Researcher: The site centres on a target arginine, set on a strand and facing two aspartates of a nanobody. The target is a putative pyridoxamine 5'-phosphate oxidase domain protein from Actinomycetota.

Target sequence: MGIAPLSIPVEPHDIGQQLHDRPFSYLITVCDGRSHVVALVPEVDGAVLRFVSTGKTSRRDVEANPFVTVVWPPSETSEYSLIADGRATVNGEGLSIVVGRAVLHRPA

Starting nanobody: QVQLQESGGGLVQAGGSLRLSCAASGSISSLNFHDWDRQAPGKQRELVATILRSGFRVYADSVKGRFTISRDNAKNTVYLQMNSLKPEDTAVYYCNAENYRSSGLVDEYWGQGTQVTVSS

The predicted pose of the binder on its target:
């Protein structure tokens, strides 16, 4: 039984430091109580995530509800996922997200 | 509940400055984001600047170096200092704020907007 915390806060502008061996993310968008999940790799710039291209459903969801979540699964070196919540805007064929909250989270 | 009210908009010559204020009716220190957006006629609304709870600031590329967002938690007020204004900065500017609940729901608060007009 480990004593490691279930959740460790991460400052949104520091999330890039957590990504060295996390090759992809899940982008989660929500519209009308329904979630849509796609596996994509964002560019990271401080607290900003940029998906240069997404599918049409992700962009339509963001136009209706800009609050999104991005999850990077655990890596070989960490049991923690990185979970980032943010506000997205449509930018061309993709999305830009300002992260407002981020945590490392492990299975209980 | 937080109510937001913008002020400080007006008419200014190109190259001039304005300071927008966003006064809140309650505490703003725990909010995850406080934002300024703008919308010009016939254009999509765009994010101009954000200040995070930590004080970290994000700016649109079009305003970097000219605009500064700041926060005074004691006065429950967020400011947008706009310098070196250009005609393309003409828009209605909205302040808004967001807070994440532990449930994952988001509380959103929006102001009514203040007009900024930059003449050449």
């Amino acid at each position: 039984m480990g004593i490691a915390p279930l959740s460790i806060p991460v400052e949104p502008h520091d999330i890039g430091q957590q990504l060295h061996d996390r090759p992809f993310s899940y982008l989660i968008t929500v519209c009308d109580g329904r979630s849509h999940v796609v596996a994509l790799v964002p560019e990271v710039d401080g607290a900003v995530l940029r998906f240069v291209s997404t599918g049409k459903t992700s962009r339509r969801d963001v136009e209706a509800n800009p609050f999104v979540t991005v999850v990077w699964p655990p890596s070989e070196t960490s049991e923690y996922s990185l979970i980032a919540d943010g506000r997205a805007t449509v930018n061309g064929e993709g999305l830009s997200i300002v992260v407002g909250r981020a945590v490392l989270h492990r299975p209980a | 509940q937080v109510q937001l009210q913008e002020s400080g908009g007006g008419l200014v010559q190109a190259g001039g400055s304005l300071r927008l204020s966003c006064a809140a009716s309650g505490s703003i220190s725990s909010l995850n984001f406080h934002d300024w957006d703008r919308q010009a006629p016939g254009k999509q609304r765009e994010l101009v600047a954000t200040i995070l709870r930590s004080g970290f600031r994000v700016y649109a590329d079009s305003v970097k170096g000219r605009f500064t967002i700041s926060r005074d938690n004691a006065k429950n007020t967020v400011y947008l200092q706009m310098n070196s204004l250009k005609p393309e900065d003409t828009a209605v500017y909205y302040c808004n704020a967001e807070n994440y609940r532990s449930s994952g729901l988001v509380d959103e608060y929006w102001g009514q907007g203040t007009q900024v007009t930059v003449s050449s």

How does the binder sit?

Modeller: All structures and binding effects here are computed predictions, not experimental findings. Numbering is sequential along each chain, with no antibody scheme. That arginine is target R87, salt-bridged to binder D35 and D37. CDR2 lies against target P12, H13, A47, V48 and V98, while CDR3 covers target F67, D85, G86, G100 and R101.

Researcher: The first replacement is T50→I in CDR2, where the threonine only grazes target V98. Does it make the predicted association less stable?

Modeller: No, stability is about the same. The isoleucine packs against V98, but that extra nonpolar contact seems to add little. The starting design remains the running best.

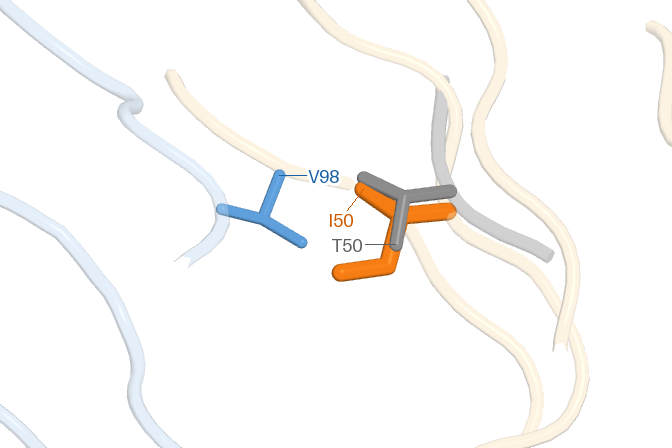
T50→I beside target V98, with the old side chain gray, the new one orange and target residues blue. The close-ups each come from a single predicted structure, whose polar contacts are dashed; the description keeps to bonds found in a majority of the models.

Researcher: Binder E98, in CDR3, rests against target F67. Is E98→F bad news for binding?

Modeller: No, it's very good news in the predictions, and this design becomes the running best. The phenylalanine touches both F67 and R87, while binder T50 settles against target V98 and binder W110 against R87. A ring probably suits this spot better than a carboxylate, since it can pack with an aromatic neighbour and lie along an arginine's flat, charged end.

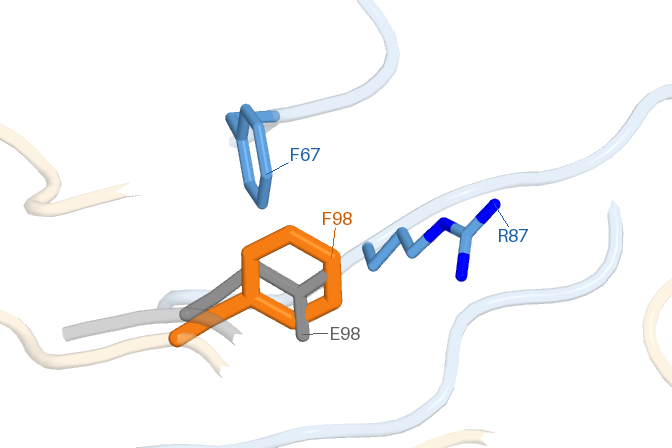
E98→F with target F67 and R87.

Researcher: Binder S102, also in CDR3, just brushes target R101. Would the S102→A variant bind weaker than the running best, or stronger?

Modeller: Probably neither; they are predicted to be roughly equal. Alanine makes the same marginal contact, so the hydroxyl appears to contribute little. The serine stays.

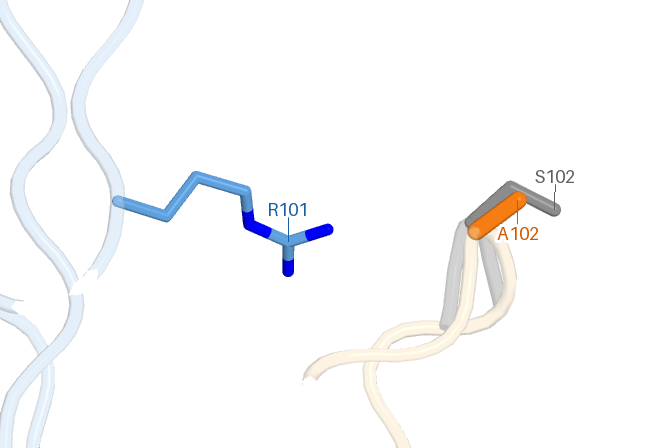
S102→A near target R101.

Researcher: Binder F98 now lies against target F67 and R87. Any binding penalty from F98→W?

Modeller: Yes, a predicted penalty, so F98 stays. Tryptophan touches the same pair, and binder F56 gains target G46, but binder W110 loses R87. The larger ring may crowd its neighbours out of their preferred arrangement.

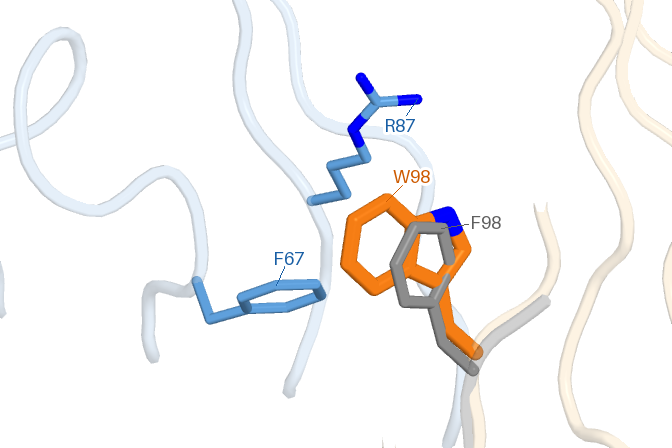
F98→W with target F67 and R87.

Researcher: In CDR2, S54 sits at the edge of target E11 and H13. Does S54→G make the association less stable?

Modeller: Yes, the modelled association becomes less stable, and the serine is kept. Glycine retains only a faint contact with E11. So small a contact change explains little, though glycine's flexibility might loosen the loop.

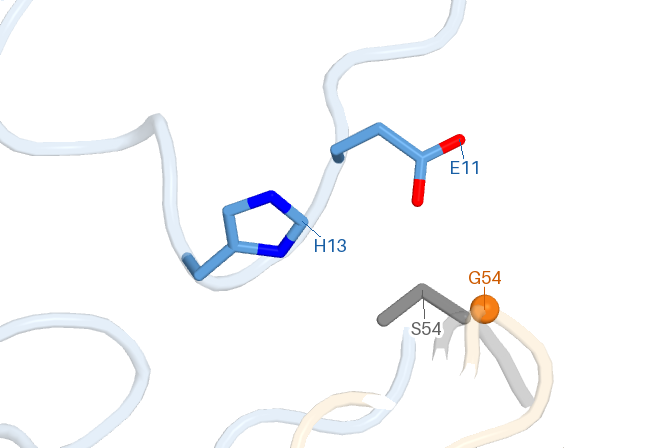
S54→G near target E11 and H13.

Researcher: The binder's own R101, in CDR3, makes a backbone hydrogen bond to the target's R101. Is R101→Y bad news?

Modeller: Yes, very bad news for predicted binding, and it is dropped. The variant has no reliable bound arrangement, so there are no contacts to explain the result. Tyrosine could in principle make the same backbone bond.

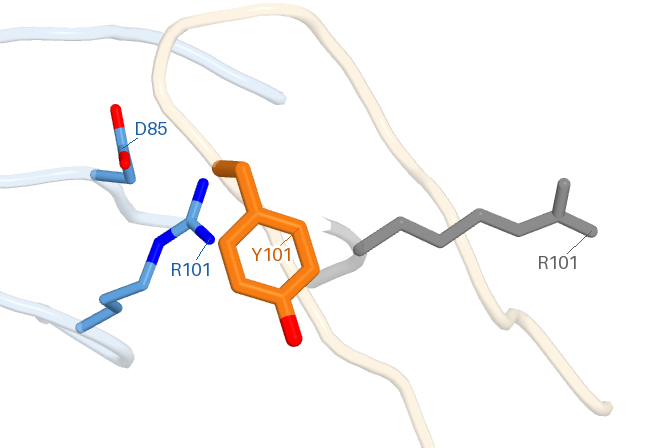
R101→Y laid onto the earlier design's pose, with target D85 and R101.

Researcher: Binder Y100, in CDR3, packs against target D85, G100 and R101 and hydrogen-bonds to the backbone of G86. Would Y100→F bind weaker or stronger?

Modeller: Stronger, the predictions say, and it becomes the running best. Phenylalanine keeps those packing partners and adds target F67 and G86, and binder W110 reaches F67 too. The hydroxyl's bond is gone, as are those from binder N32 to the target G100 backbone and between the two R101 residues. Without the hydroxyl, the ring presumably seats better, enough to outweigh the lost hydrogen bonds.

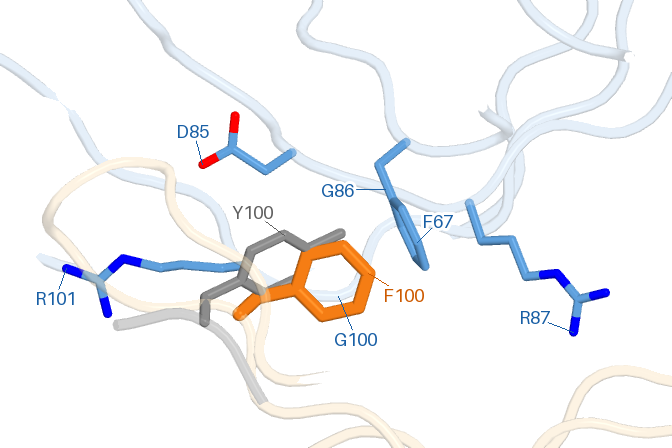
Y100→F with target F67, D85, G86, R87, G100 and R101.

Researcher: D35, in CDR1, forms a salt bridge with target R87. Any penalty from D35→W?

Modeller: Yes, a large predicted penalty, so D35 stays. Tryptophan packs against R87 and binder N32 touches target G100, but the salt bridge disappears and binder W110 leaves target F67. An arginine surrounded by binder side chains probably needs its charge balanced, which a ring cannot do. The added bulk may also hurt.

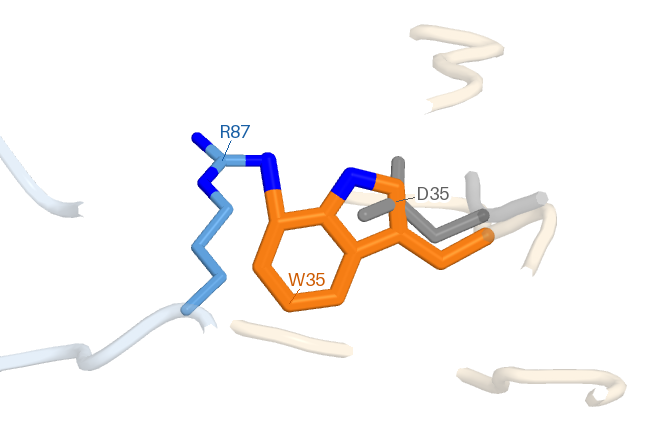
D35→W with target R87.

Researcher: Binder F100 spans target F67, D85, G86, G100 and R101. Does F100→Q make the association less stable?

Modeller: Yes, it is computed to be much less stable, and F100 is retained. Glutamine touches only D85, and binder W110 loses target F67. Glycines have no side chains, so they leave a flat surface that a ring likely covers far better than a flexible, polar chain.

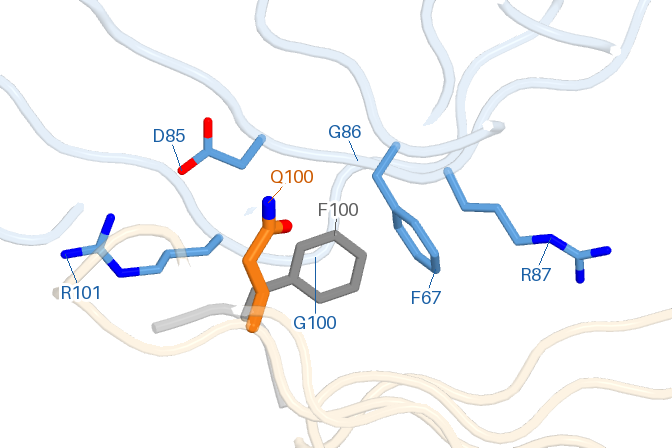
F100→Q with target F67, D85, G86, R87, G100 and R101.

Researcher: Is F100→P, replacing the same ring over the same patch, bad news?

Modeller: Yes, very bad news in the model, and the running best stands. Proline touches only target R101. Binder N32 gains target G100, but binder L52 loses target P12 and binder W110 loses R87. Proline is probably too compact to cover the patch, and its constrained backbone may shift the wider interface.

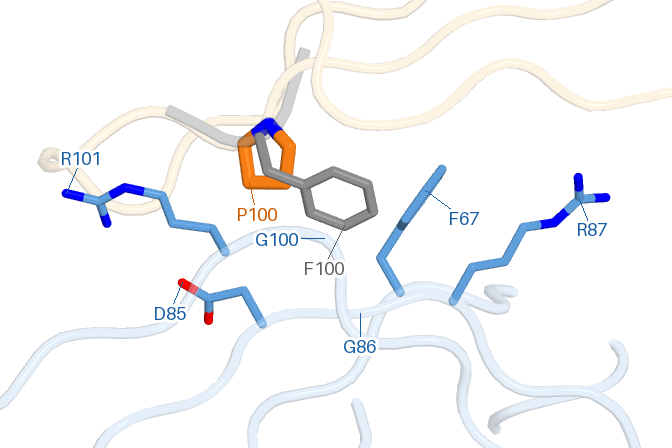
F100→P with target F67, D85, G86, R87, G100 and R101.

Researcher: In CDR1, F33 lies against target R87, V98, V99 and G100. Would F33→M bind weaker or stronger?

Modeller: Stronger, most likely, going by the prediction, and it is the new running best. Methionine touches just R87 and V98, while binder N32 now packs against target G100. The contacts alone don't account for the gain. Perhaps a flexible nonpolar chain fits between the arginine and valine more comfortably than a rigid ring.

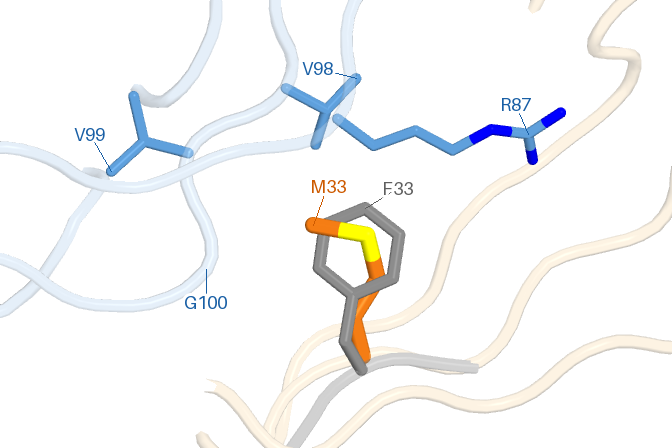
F33→M with target R87, V98, V99 and G100.

Researcher: Binder R101 now only skims target D85 and R101. Any penalty from R101→H?

Modeller: None predicted, and no bonus either, so the arginine stays. Histidine skims the same pair, which suggests arginine's charge matters little here. The earlier tyrosine sat in a design that still had the backbone hydrogen bond, so the two are not directly comparable.

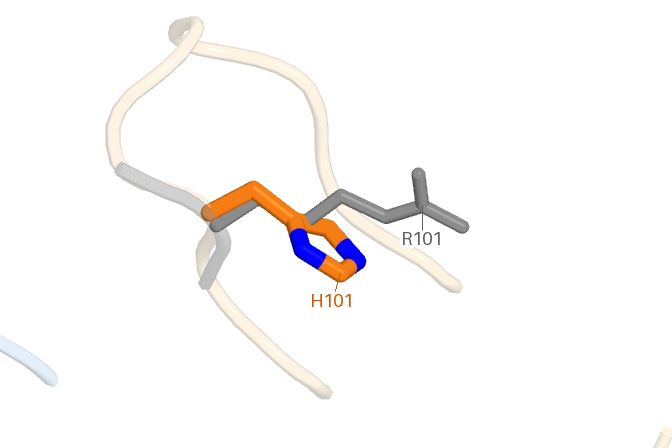
R101→H, with no target residue close enough to be drawn.

Researcher: Binder S102 still makes only slight contact with target R101. Does S102→K make the association less stable?

Modeller: No, predicted stability is about the same, and it is not carried forward. Lysine packs against that arginine, but any benefit may be offset by bringing like charges together. With alanine also neutral, this position looks tolerant.

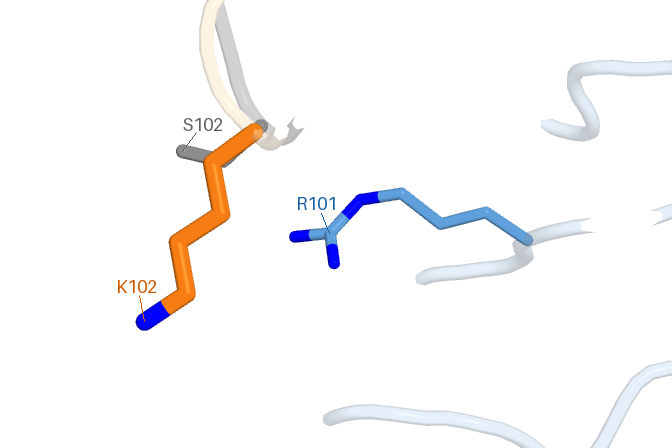
S102→K with target R101.

Researcher: Back to binder F100, which stretches from target F67 across D85, G86 and G100 to R101. Is F100→N bad news?

Modeller: Yes, it's bad news for modelled binding, and F100 remains. Asparagine holds on to D85 and R101 but loses F67 and both glycines. Its small polar amide seems unable to replace the ring's broad face.

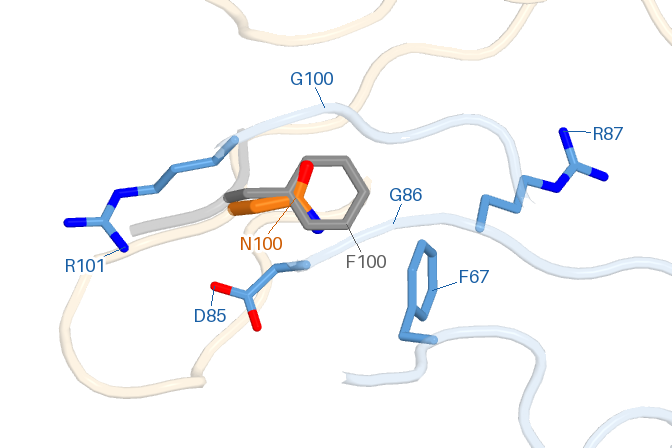
F100→N with target F67, D85, G86, R87, G100 and R101.

Researcher: S30, in CDR1, has no lasting contact with the target. Would S30→G bind weaker or stronger?

Modeller: Probably neither; the predictions are roughly equal, and S30 stays. Glycine makes no lasting contact either, so this position appears to lie outside the interface.

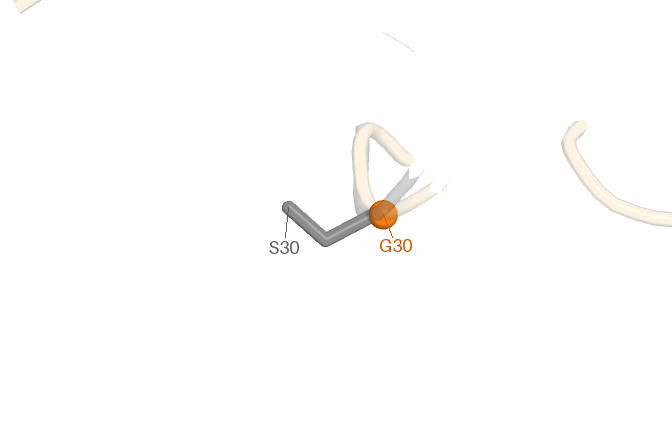
S30→G, with no target residue close enough to be drawn.

Researcher: Binder F100 counts target D85 among its packing partners. Any penalty from F100→D?

Modeller: Yes, a heavy one in the predictions, so the running best is unchanged. Aspartate touches only D85, and binder W110 loses target F67. Besides giving up the ring's packing, it puts one acid beside another, which may be why it fares worse than the similarly sized asparagine.

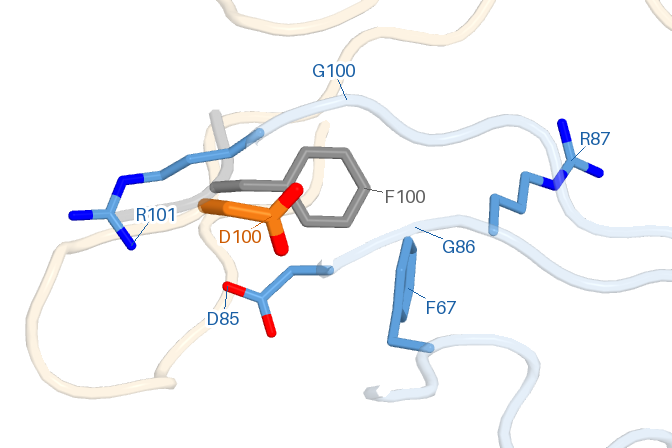
F100→D with target F67, D85, G86, R87, G100 and R101.

Researcher: Does F100→T, again replacing the ring that covers target F67 and the two glycines, make the association less stable?

Modeller: Yes, the computed association becomes less stable, and F100 is kept. Threonine contacts only target D85. Its short, branched side chain presumably leaves most of the patch bare.

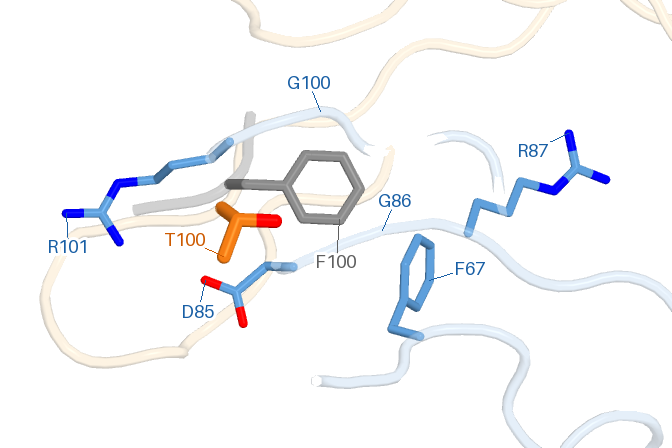
F100→T with target F67, D85, G86, R87, G100 and R101.

Researcher: Binder E108, in CDR3, leans on target F67. Is E108→Q bad news?

Modeller: No, it's predicted to be neither good nor bad, and E108 stays. Glutamine leans on F67 too, suggesting that this contact depends on shape more than charge.

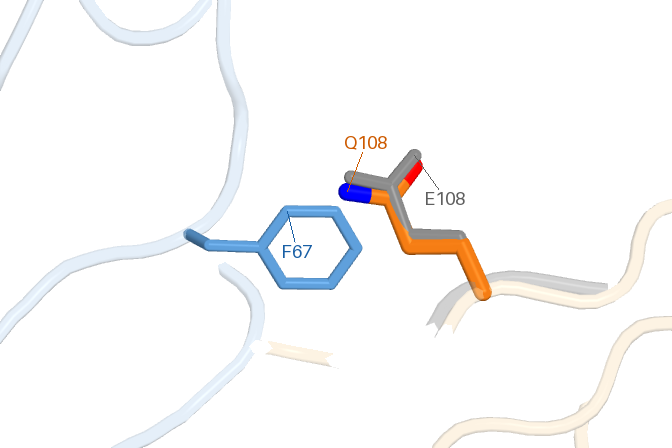
E108→Q with target F67.

Researcher: Binder R101 remains at the fringe of target D85 and R101. Would R101→V bind weaker or stronger?

Modeller: Probably neither; predicted binding is roughly equal, and the running best holds. Valine only grazes target R101, while binder S103 gains a hydrogen bond to target D85. That bond brings no clear benefit, perhaps because water competes for it at the rim.

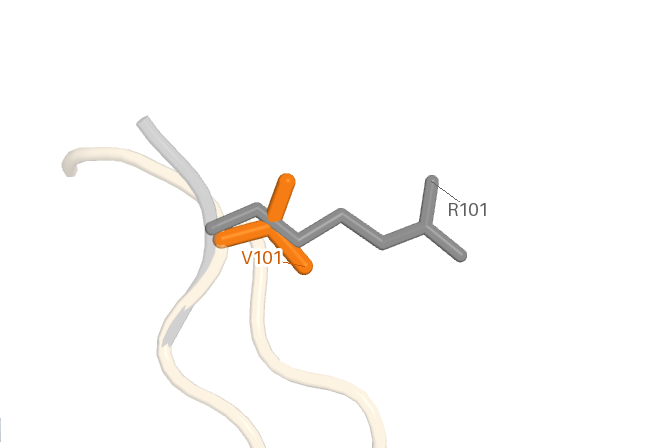
R101→V, with no target residue close enough to be drawn.

Researcher: Which design is best overall?

Modeller: The one carrying F33→M + E98→F + Y100→F. It is predicted to bind far better than the starting nanobody, with a confidently modelled interface.

Final sequence: QVQLQESGGGLVQAGGSLRLSCAASGSISSLNMHDWDRQAPGKQRELVATILRSGFRVYADSVKGRFTISRDNAKNTVYLQMNSLKPEDTAVYYCNAFNFRSSGLVDEYWGQGTQVTVSS

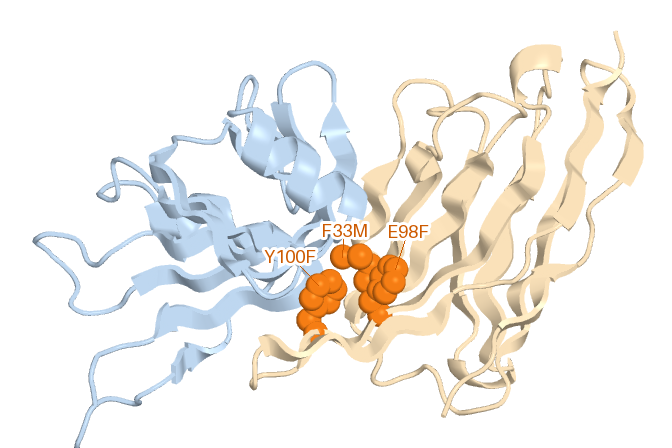
The whole final complex, with the target pale blue, the binder pale orange and side chains that differ from the start as orange spheres.

Researcher: What does this target want from a binder?

Modeller: The predictions favor phenylalanine at binder positions 98 and 100, one against target F67 and R87, the other across F67, D85, G86, G100 and R101. Binder V106, E108 and W110 complete the packing around F67. Target R87 pairs with acids at binder 35 and 37, although only 35 is varied here, and binder R45 remains close to it as a like charge. At binder 33, methionine is preferred to phenylalanine. In CDR2, T50, L52, F56 and V58 cover the surface from target P12 to V98, and serine beats glycine at 54.

Binder positions 30, 50, 102 and 108 tolerate the replacements tried, and 101 accepts histidine or valine, all without predicted gain. The predictions argue against tryptophan at 35 or 98, glycine at 54 and, at least in the earlier design, tyrosine at 101. At 100 they disfavor every non-aromatic side chain tried, especially glutamine, proline and aspartate.